# An antibody Fv against the SCP2 domain of hydroxysteroid dehydrogenase-like protein 2

The target is the SCP2 domain of *Xenopus laevis* hydroxysteroid dehydrogenase-like protein 2.

Target sequence: ASPLQETFKAIERSVNEEAVKSTQGIYQFVLSGEESGNWFLDLKNDKGGVGKGEPSTKADVVMSMDSGDFIKMFAGKMKPTMAFMSGKLKIKGDMGLALKLEKILGQMN

Starting Fv, numbered sequentially along each chain: VH: QVQLVQSGAEVKKPGASVKVSCKGSGYSFGISLMHWVRQAPGQRLEWIGEILPGVSEAKYNQKFKGRVTLTVDISASTAYMELSSLRSEDTAVYYCARMTRRPDTSRDIWGQGTLVTVSS VL: DVVMTQSPLSLPVTPGEPASISCRSSQSVQDSNGDNYLNWYLQKPGQSPQLLIYGNGKLASGVPDRFSGSGSGTDFTLKISRVEAEDVGVYYCMQYLQEPYTFGQGTKVEIK

Co-folded model of the target and the binder:
């Protein structure tokens, strides 16, 4: 499996009811570059979930970045706040959920 | 059962190169940072560099830049550290380690170490 | 490079008594969020280093709660509330805020 696919598998393994309860949001990732594609992380409905493409209900926040940078962010080489300030991460929607991302990724990696 | 298993001890002459392997198992190799650290006899630990296998991006301690190369073989879940133009002061135990750069989580695990002896 | 300076370098201890190790950095290892990028490791004789404390005050998995870390910025302390025979070895602090990551000289803890 590709590094991006492995990243989302790791995220999926960490999704649980506690994460849903504490987050209450749906993230859409729009990834570009060497491996491109849309992925979602649902931490709002039912037991949560991860999938390729679009969530079944509208995302609360849309995050766009290069897929290599996303993998770096997941691995802890890049903080989401620094990625946003540098222009590597573009955010539309609920900024409160965007701010939670660093803690969420730390719990999943 | 996360494990890092390193290649065996090496004896080299000055001017030669050494390539140490580190095989990871029990975790997602491609998306976890791999660090290399050495310890000369009686000395403190010294960071050599890090690599993120999935993007093949390495960063090096400037002290070693130009002499060290970090690479990976993702299909074999194996990281490599190659150190060239060896000198007697490169005699050390070389460790691979899985570490994150986050202050709020840790998944630290170290390999068993590889003794590299450089002597004439 | 951020220089990490430990004190003492040698610490003979009696089992059951407390022990304390100081680590000072030449620059702050605290980021803008207040997080301290400082770990403590124990290297027991003949073994690889093992993580004790990460992010200054957090206990690594499986580490007994007699170990604790405190401090911030440039001054950090590792404490062992009641030293046990299994605690012998060399203790290192490490900063990972700035590359290169750097370690202290080590503090050798041994039984009197």
């Amino acid at each position: 499996a590709s590094p991006l696919q492995e990243t989302f598998k790791a995220i999926e393994r960490s999704v649980n009811e506690e994460a849903v309860k504490s987050t209450q949001g749906i993230y859409q990732f729009v990834l570009s570059g060497e491996e491109s594609g849309n992925w979602f992380l649902d931490l709002k409905n039912d037991k949560g979930g991860v999938g390729k493409g679009e969530p079944s209900t509208k995302a609360d926040v849309v995050m766009s970045m290069d897929s290599g940078d996303f993998i770096k962010m997941f691995a802890g080489k890049m903080k989401p706040t620094m990625a946003f300030m540098s222009g590597k991460l573009k955010i539309k929607g609920d900024m409160g959920l965007a701010l939670k991302l660093e803690k969420i990724l730390g719990q999943m990696n | 059962q996360v494990q890092l298993v390193q290649s065996g001890a090496e004896v080299k002459k000055p001017g030669a190169s050494v390539k140490v392997s580190c095989k990871g198992s029990g975790y997602s190799f491609g998306i976890s940072l791999m660090h290399w650290v050495r310890q000369a006899p009686g000395q403190r630990l010294e960071w050599i560099g890090e690599i993120l296998p999935g993007v093949s991006e390495a960063k090096y301690n400037q002290k070693f830049k130009g002499r060290v190369t970090l690479t990976v073989d993702i299909s074999a879940s194996t990281a490599y550290m190659e150190l060239s133009s060896l000198r007697s002061e490169d005699t050390a135990v070389y460790y691979c380690a899985r570490m994150t750069r986050r202050p709020d989580t840790s998944r630290d695990i170290w390999g068993q170490g590889t003794l590299v002896t450089v002597s004439s | 490079d951020v220089v990490m300076t430990q004190s003492p370098l040698s610490l003979p201890v009696t089992p059951g008594e407390p022990a304390s190790i100081s680590c000072r950095s030449s620059q702050s290892v605290q980021d803008s969020n207040g997080d301290n990028y400082l770990n403590w490791y124990l290297q027991k004789p003949g073994q690889s280093p093992q993580l004790l404390i990460y992010g200054n005050g957090k206990l690594a998995s499986g580490v007994p709660d007699r170990f604790s870390g405190s401090g911030s910025g440039t001054d950090f302390t590792l404490k062992i509330s009641r030293v046990e025979a299994e605690d012998v070895g060399v203790y290192y602090c490490m900063q990972y805020l700035q590359e290169p990551y750097t370690f202290g000289q080590g503090t050798k803890v041994e039984i009197k």

All structures and binding outcomes described here are computed predictions, and none has been measured.

## Round 1

Heavy-chain Arg102 to Trp, together with light-chain Asn33 to Asp, ranks slightly better than the start and becomes the template. The arginine hydrogen-bonds to the backbone of target Met73 and Phe74. Tryptophan gives up those bonds and spreads across a largely nonpolar patch that includes target Met73, Pro80, Leu105 and Gly106. The new aspartate forms a salt bridge with target Lys79 and a hydrogen bond to Thr81, although it lies near the like charge of target Glu102. Either burial or charge pairing could explain the small gain.

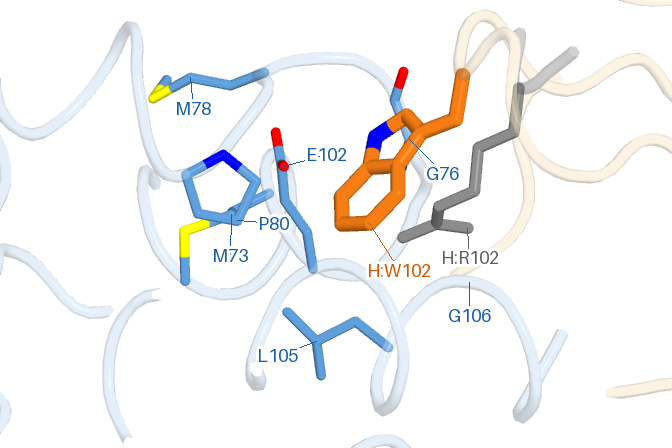
Heavy-chain Arg102 (gray) to Trp (orange), with target residues including Met73, Pro80 and Leu105 in blue. Dashes in these pictures mark polar contacts in a single prediction; the text follows the consensus of the predictions, so the two can differ.

## Round 2

With heavy-chain Ile31 to Leu, Trp102 to Phe and Asp104 to His, plus light-chain Leu38 to Phe, predicted affinity decreases. Leucine loses the isoleucine's contacts with target Pro3 and Phe74. The smaller ring at heavy-chain 102 finds new neighbours but leaves target Met73, Lys79 and Pro80. The other mutated residues have little or no target contact, so altered hydrophobic fit is a plausible cause.

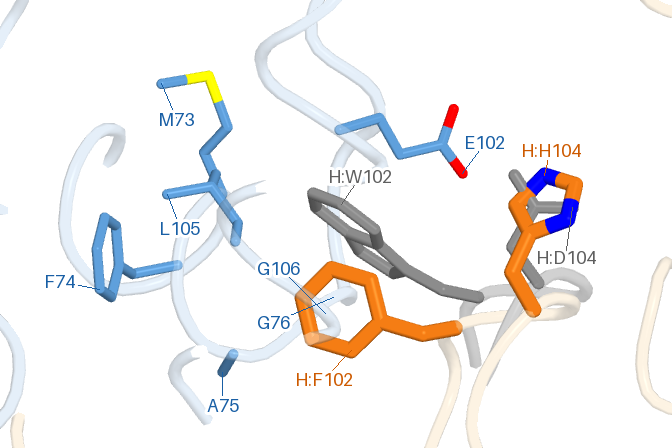
Heavy-chain Trp102 to Phe and Asp104 to His, with target Met73, Phe74, Glu102 and Leu105.

## Round 3

Heavy-chain Ser28 to Asn and Ile31 to Leu together underperform the template in silico. Serine's hydrogen bond to target Arg13 gives way to a glancing contact. Leucine keeps target Glu6, Thr7 and Phe74 but misses Pro3. Both mutations preserve chemical character, which suggests that side-chain shape matters in this part of CDR-H1.

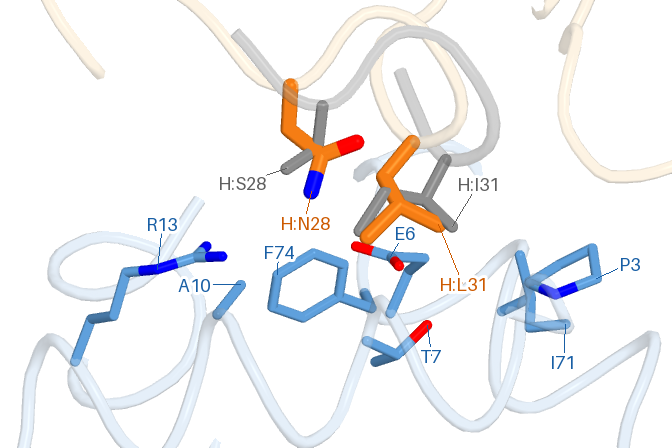
Heavy-chain Ser28 to Asn and Ile31 to Leu, with target Pro3, Glu6, Thr7, Arg13 and Phe74.

## Round 4

Heavy-chain Leu33 to Trp, paired with light-chain Asp33 to Trp, ranks far worse. In the template, the leucine rests against target Lys77, and the aspartate engages target Lys79 and Thr81. The mutant cannot be placed reliably on the target, so crowding and the missing negative charge are only possible explanations.

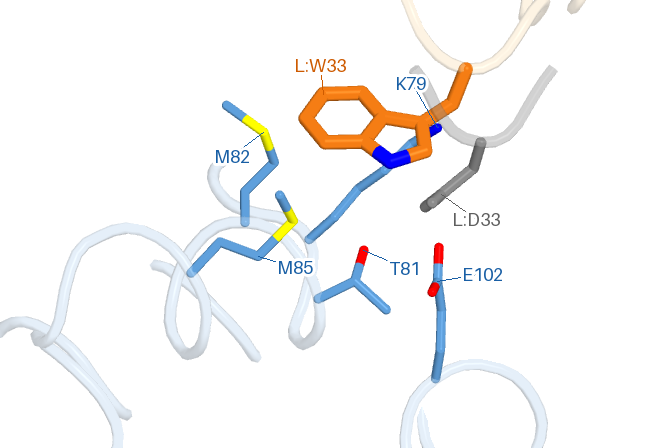
Light-chain Asp33 to Trp, with target Lys79, Thr81, Met82 and Glu102.

## Round 5

After heavy-chain Gly54 to Arg and Trp102 to Ser, predicted binding is weaker. Where glycine only grazes target Pro3, arginine lies against it and forms a salt bridge with target Glu6. Serine, however, replaces the tryptophan's broad footprint with a hydrogen bond to target Glu102. The new polar contacts apparently fail to repay the lost burial.

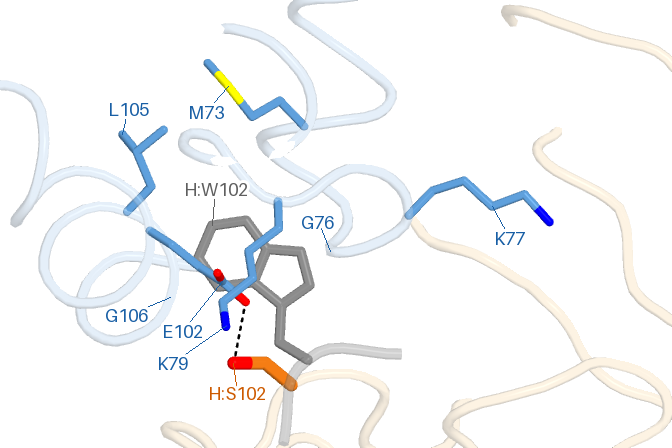
Heavy-chain Trp102 to Ser, with target Met73, Gly76, Glu102 and Leu105.

## Round 6

This round combines heavy-chain Ile31 to Val and Thr105 to Leu with light-chain Asp31 to Tyr and Tyr37 to Trp. Predicted affinity decreases sharply, and no dependable binding geometry emerges. The mutations remove a salt-bridge partner of target Lys79, shorten the side chain against target Phe74 and add bulk near target Gly106, but their effects cannot be separated.

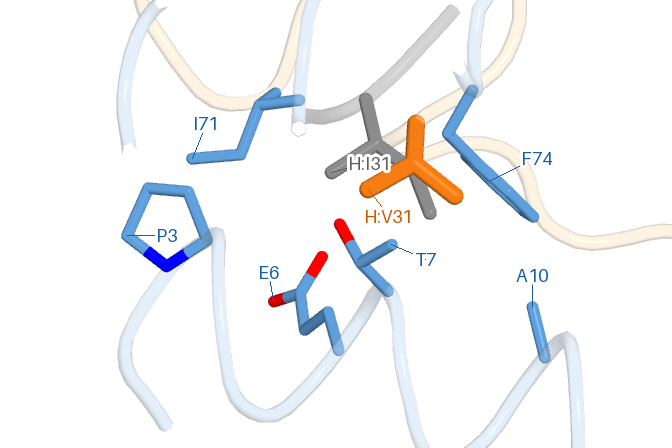
Heavy-chain Ile31 to Val, with target Pro3, Thr7, Ile71 and Phe74.

## Round 7

A variant carrying heavy-chain Glu57 to Trp and Trp102 to Ser underperforms in silico by a wide margin. It lacks both the carboxylate that bridges target Lys72 and Lys77 and the ring that covers target Met73 and Leu105. Both losses may matter, though the modelled complex is too uncertain to show new contacts.

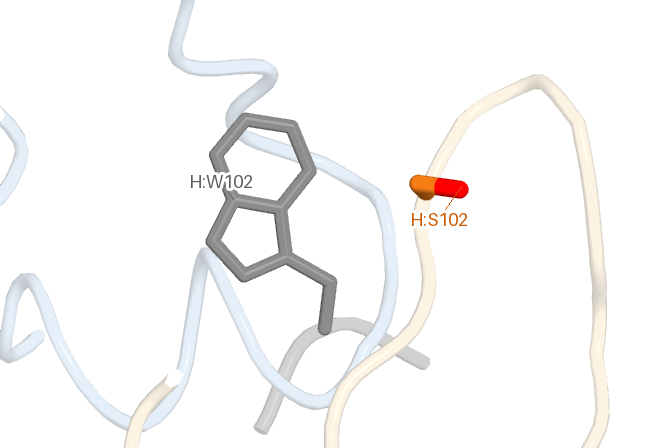
Heavy-chain Trp102 to Ser, with the old binder laid onto the new pose and no target residue near enough to draw.

## Round 8

Heavy-chain Ser28 to Asn with Glu57 to Asp ranks worse than the template. Asparagine again loses the hydrogen bond to target Arg13. Aspartate keeps the glutamate's charge but, in this model, holds neither target Lys72 nor Lys77. Heavy-chain Ile31 also slips away from target Pro3 and Thr7, so the penalty may be spread across the interface.

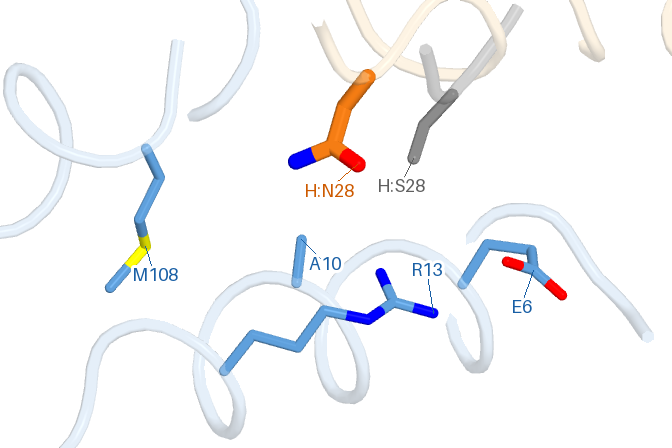
Heavy-chain Ser28 to Asn, with target Glu6, Ala10, Arg13 and Met108.

## Round 9

With heavy-chain Leu33 to Phe and light-chain Tyr96 to Gln, predicted affinity increases, and both mutations join the template. Phenylalanine keeps the leucine's contact with target Lys77 and adds Ala75; a flat ring can lie well against a methyl group and a lysine's aliphatic stem. Meanwhile, heavy-chain Trp102 exchanges target Lys79 and Pro80 for Phe74. Light-chain 96 makes no lasting target contact in either form, but an indirect contribution remains possible.

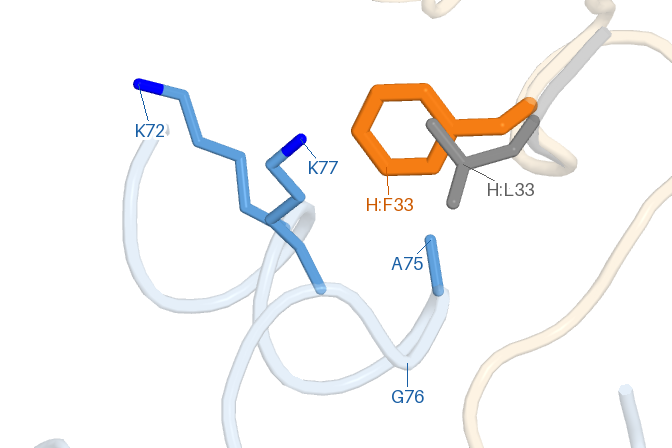
Heavy-chain Leu33 to Phe, with target Lys72, Ala75, Gly76 and Lys77.

## Round 10

The mutations are heavy-chain Gly30 to Ala, Glu57 to Asp and Ala58 to Thr, and light-chain Asn56 to Ala. The variant outperforms the template in silico and replaces it.

Contacts at the mutated sites do not explain the gain. Heavy-chain 30 still just brushes target Glu6, the aspartate this time preserves the salt bridge with target Lys72, and the other sites stay out of steady contact. Heavy-chain Ile31 does regain target Pro3 and add Ile71, perhaps through a subtle resettling of the loops.

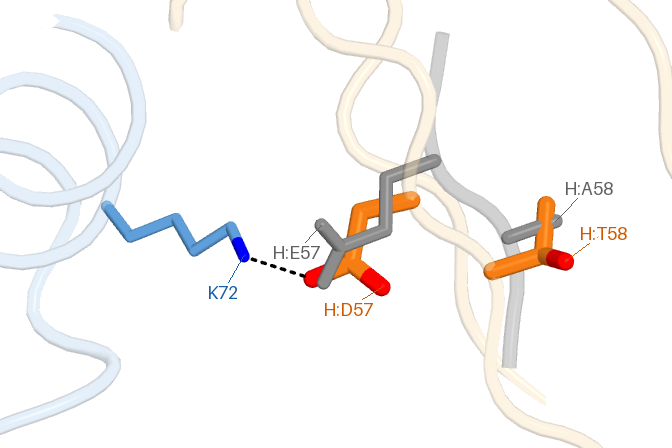
Heavy-chain Glu57 to Asp and Ala58 to Thr, with target Lys72.

## Round 11

For heavy-chain Ile31 to Leu and Asp104 to Lys, predicted binding is weaker. Leucine retains target Glu6 and Phe74 but loses Pro3, Thr7 and Ile71, while the lysine abandons the aspartate's faint contact with target Lys103. Isoleucine branches closer to the backbone than leucine and may fit better between these target helices, although the charge reversal could also contribute.

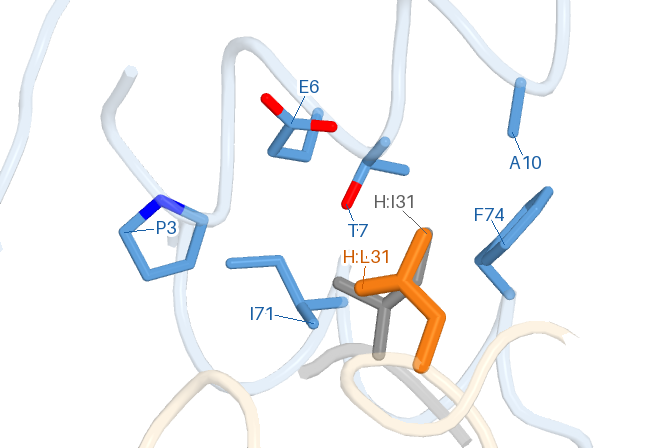
Heavy-chain Ile31 to Leu, with target Pro3, Glu6, Thr7, Ile71 and Phe74.

## Round 12

Heavy-chain Ser28 to Thr combined with Ile31 to Leu ranks worse. Despite its hydroxyl, threonine does not reproduce the hydrogen bond to target Arg13, and leucine sheds the same contacts as in round 11. In both rounds heavy-chain Trp102 also loses target Met73 and Phe74, hinting that the shared leucine disturbs the fit of CDR-H3.

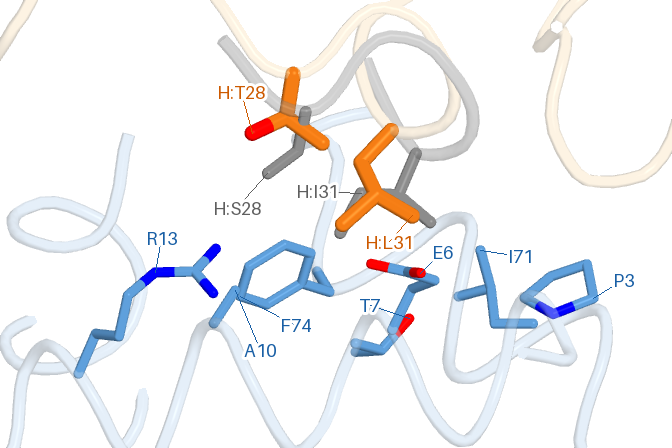
Heavy-chain Ser28 to Thr and Ile31 to Leu, with target Pro3, Thr7, Arg13, Ile71 and Phe74.

## Round 13

With heavy-chain Ser28 to Trp, Leu52 to Phe, Val55 to Tyr and Trp102 to Thr, predicted affinity decreases greatly. The new tryptophan meets target Lys9 and Ala10 but forfeits the bond to Arg13. Phenylalanine loses target Ala75, while tyrosine gains a hydrogen bond to target Glu35. Of the patch once covered by heavy-chain Trp102, threonine touches only target Gly76. Aromatic surface added elsewhere seems a poor substitute for these lost contacts.

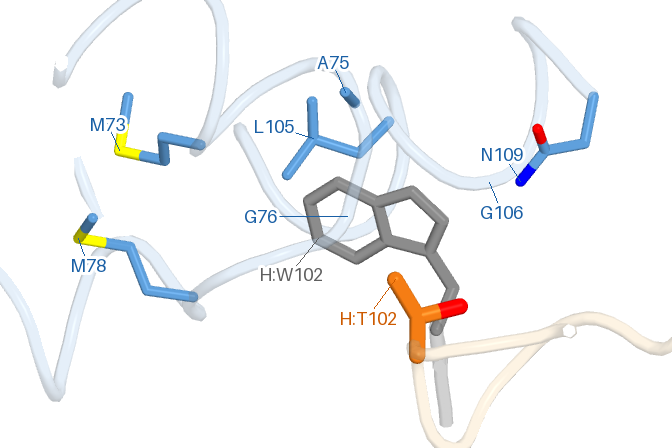
Heavy-chain Trp102 to Thr, with target Met73, Gly76, Leu105 and Gly106.

## Round 14

Heavy-chain Trp102 to Ser and light-chain Asp31 to Trp make predicted binding much weaker. Serine scarcely reaches target Gly76 and vacates the rest of the ring's patch. The light-chain tryptophan settles against target Met82 and Met85 at the cost of a salt bridge to Lys79. Here too, a ring gained elsewhere does not appear to compensate.

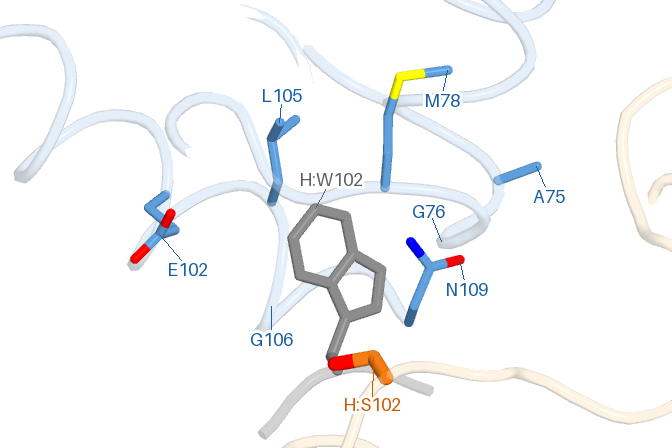
Heavy-chain Trp102 to Ser, with target Gly76, Glu102, Leu105 and Gly106.

## The resulting design

The round 10 template is the best overall. It ranks far better than the start, and its interface is predicted with confidence. It carries heavy-chain Gly30 to Ala, Leu33 to Phe, Glu57 to Asp, Ala58 to Thr and Arg102 to Trp, with light-chain Asn33 to Asp, Asn56 to Ala and Tyr96 to Gln.

Final sequence: VH: QVQLVQSGAEVKKPGASVKVSCKGSGYSFAISFMHWVRQAPGQRLEWIGEILPGVSDTKYNQKFKGRVTLTVDISASTAYMELSSLRSEDTAVYYCARMTRWPDTSRDIWGQGTLVTVSS VL: DVVMTQSPLSLPVTPGEPASISCRSSQSVQDSDGDNYLNWYLQKPGQSPQLLIYGAGKLASGVPDRFSGSGSGTDFTLKISRVEAEDVGVYYCMQQLQEPYTFGQGTKVEIK

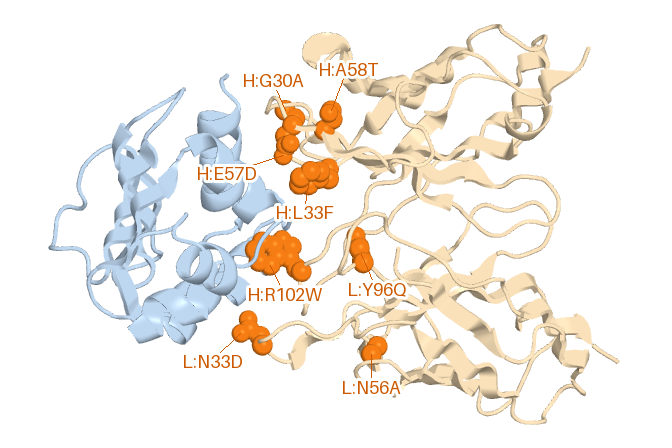
The final complex, with the target pale blue, the binder pale orange and side chains that differ from the start as orange spheres.

## What this target wants from a binder

Because no mutation is tested alone, these preferences are inferences. The predictions favor a closely fitted hydrophobic centre on the heavy chain: Trp102 over target Met73, Phe74 and Leu105; Ile31 among target Pro3, Thr7, Ile71 and Phe74; and Phe33 against target Ala75 and Lys77. Heavy-chain Leu52 and Val55 add aliphatic contact with target Ile71.

Around this centre, they favor acidic side chains facing the target's lysines. Heavy-chain Asp57 pairs with target Lys72, heavy-chain Glu50 and light-chain Glu99 with target Lys77, and light-chain Asp31, Asp33 and Asp35 with target Lys79. A small serine at heavy-chain 28 hydrogen-bonds to target Arg13, while heavy-chain Arg98, Thr105 and Arg107 bond to the target's C-terminal end.

The predictions argue against shrinking heavy-chain Trp102, replacing the interface carboxylates with aromatic rings, and assuming that conservative swaps at heavy-chain Ser28 or Ile31 are harmless.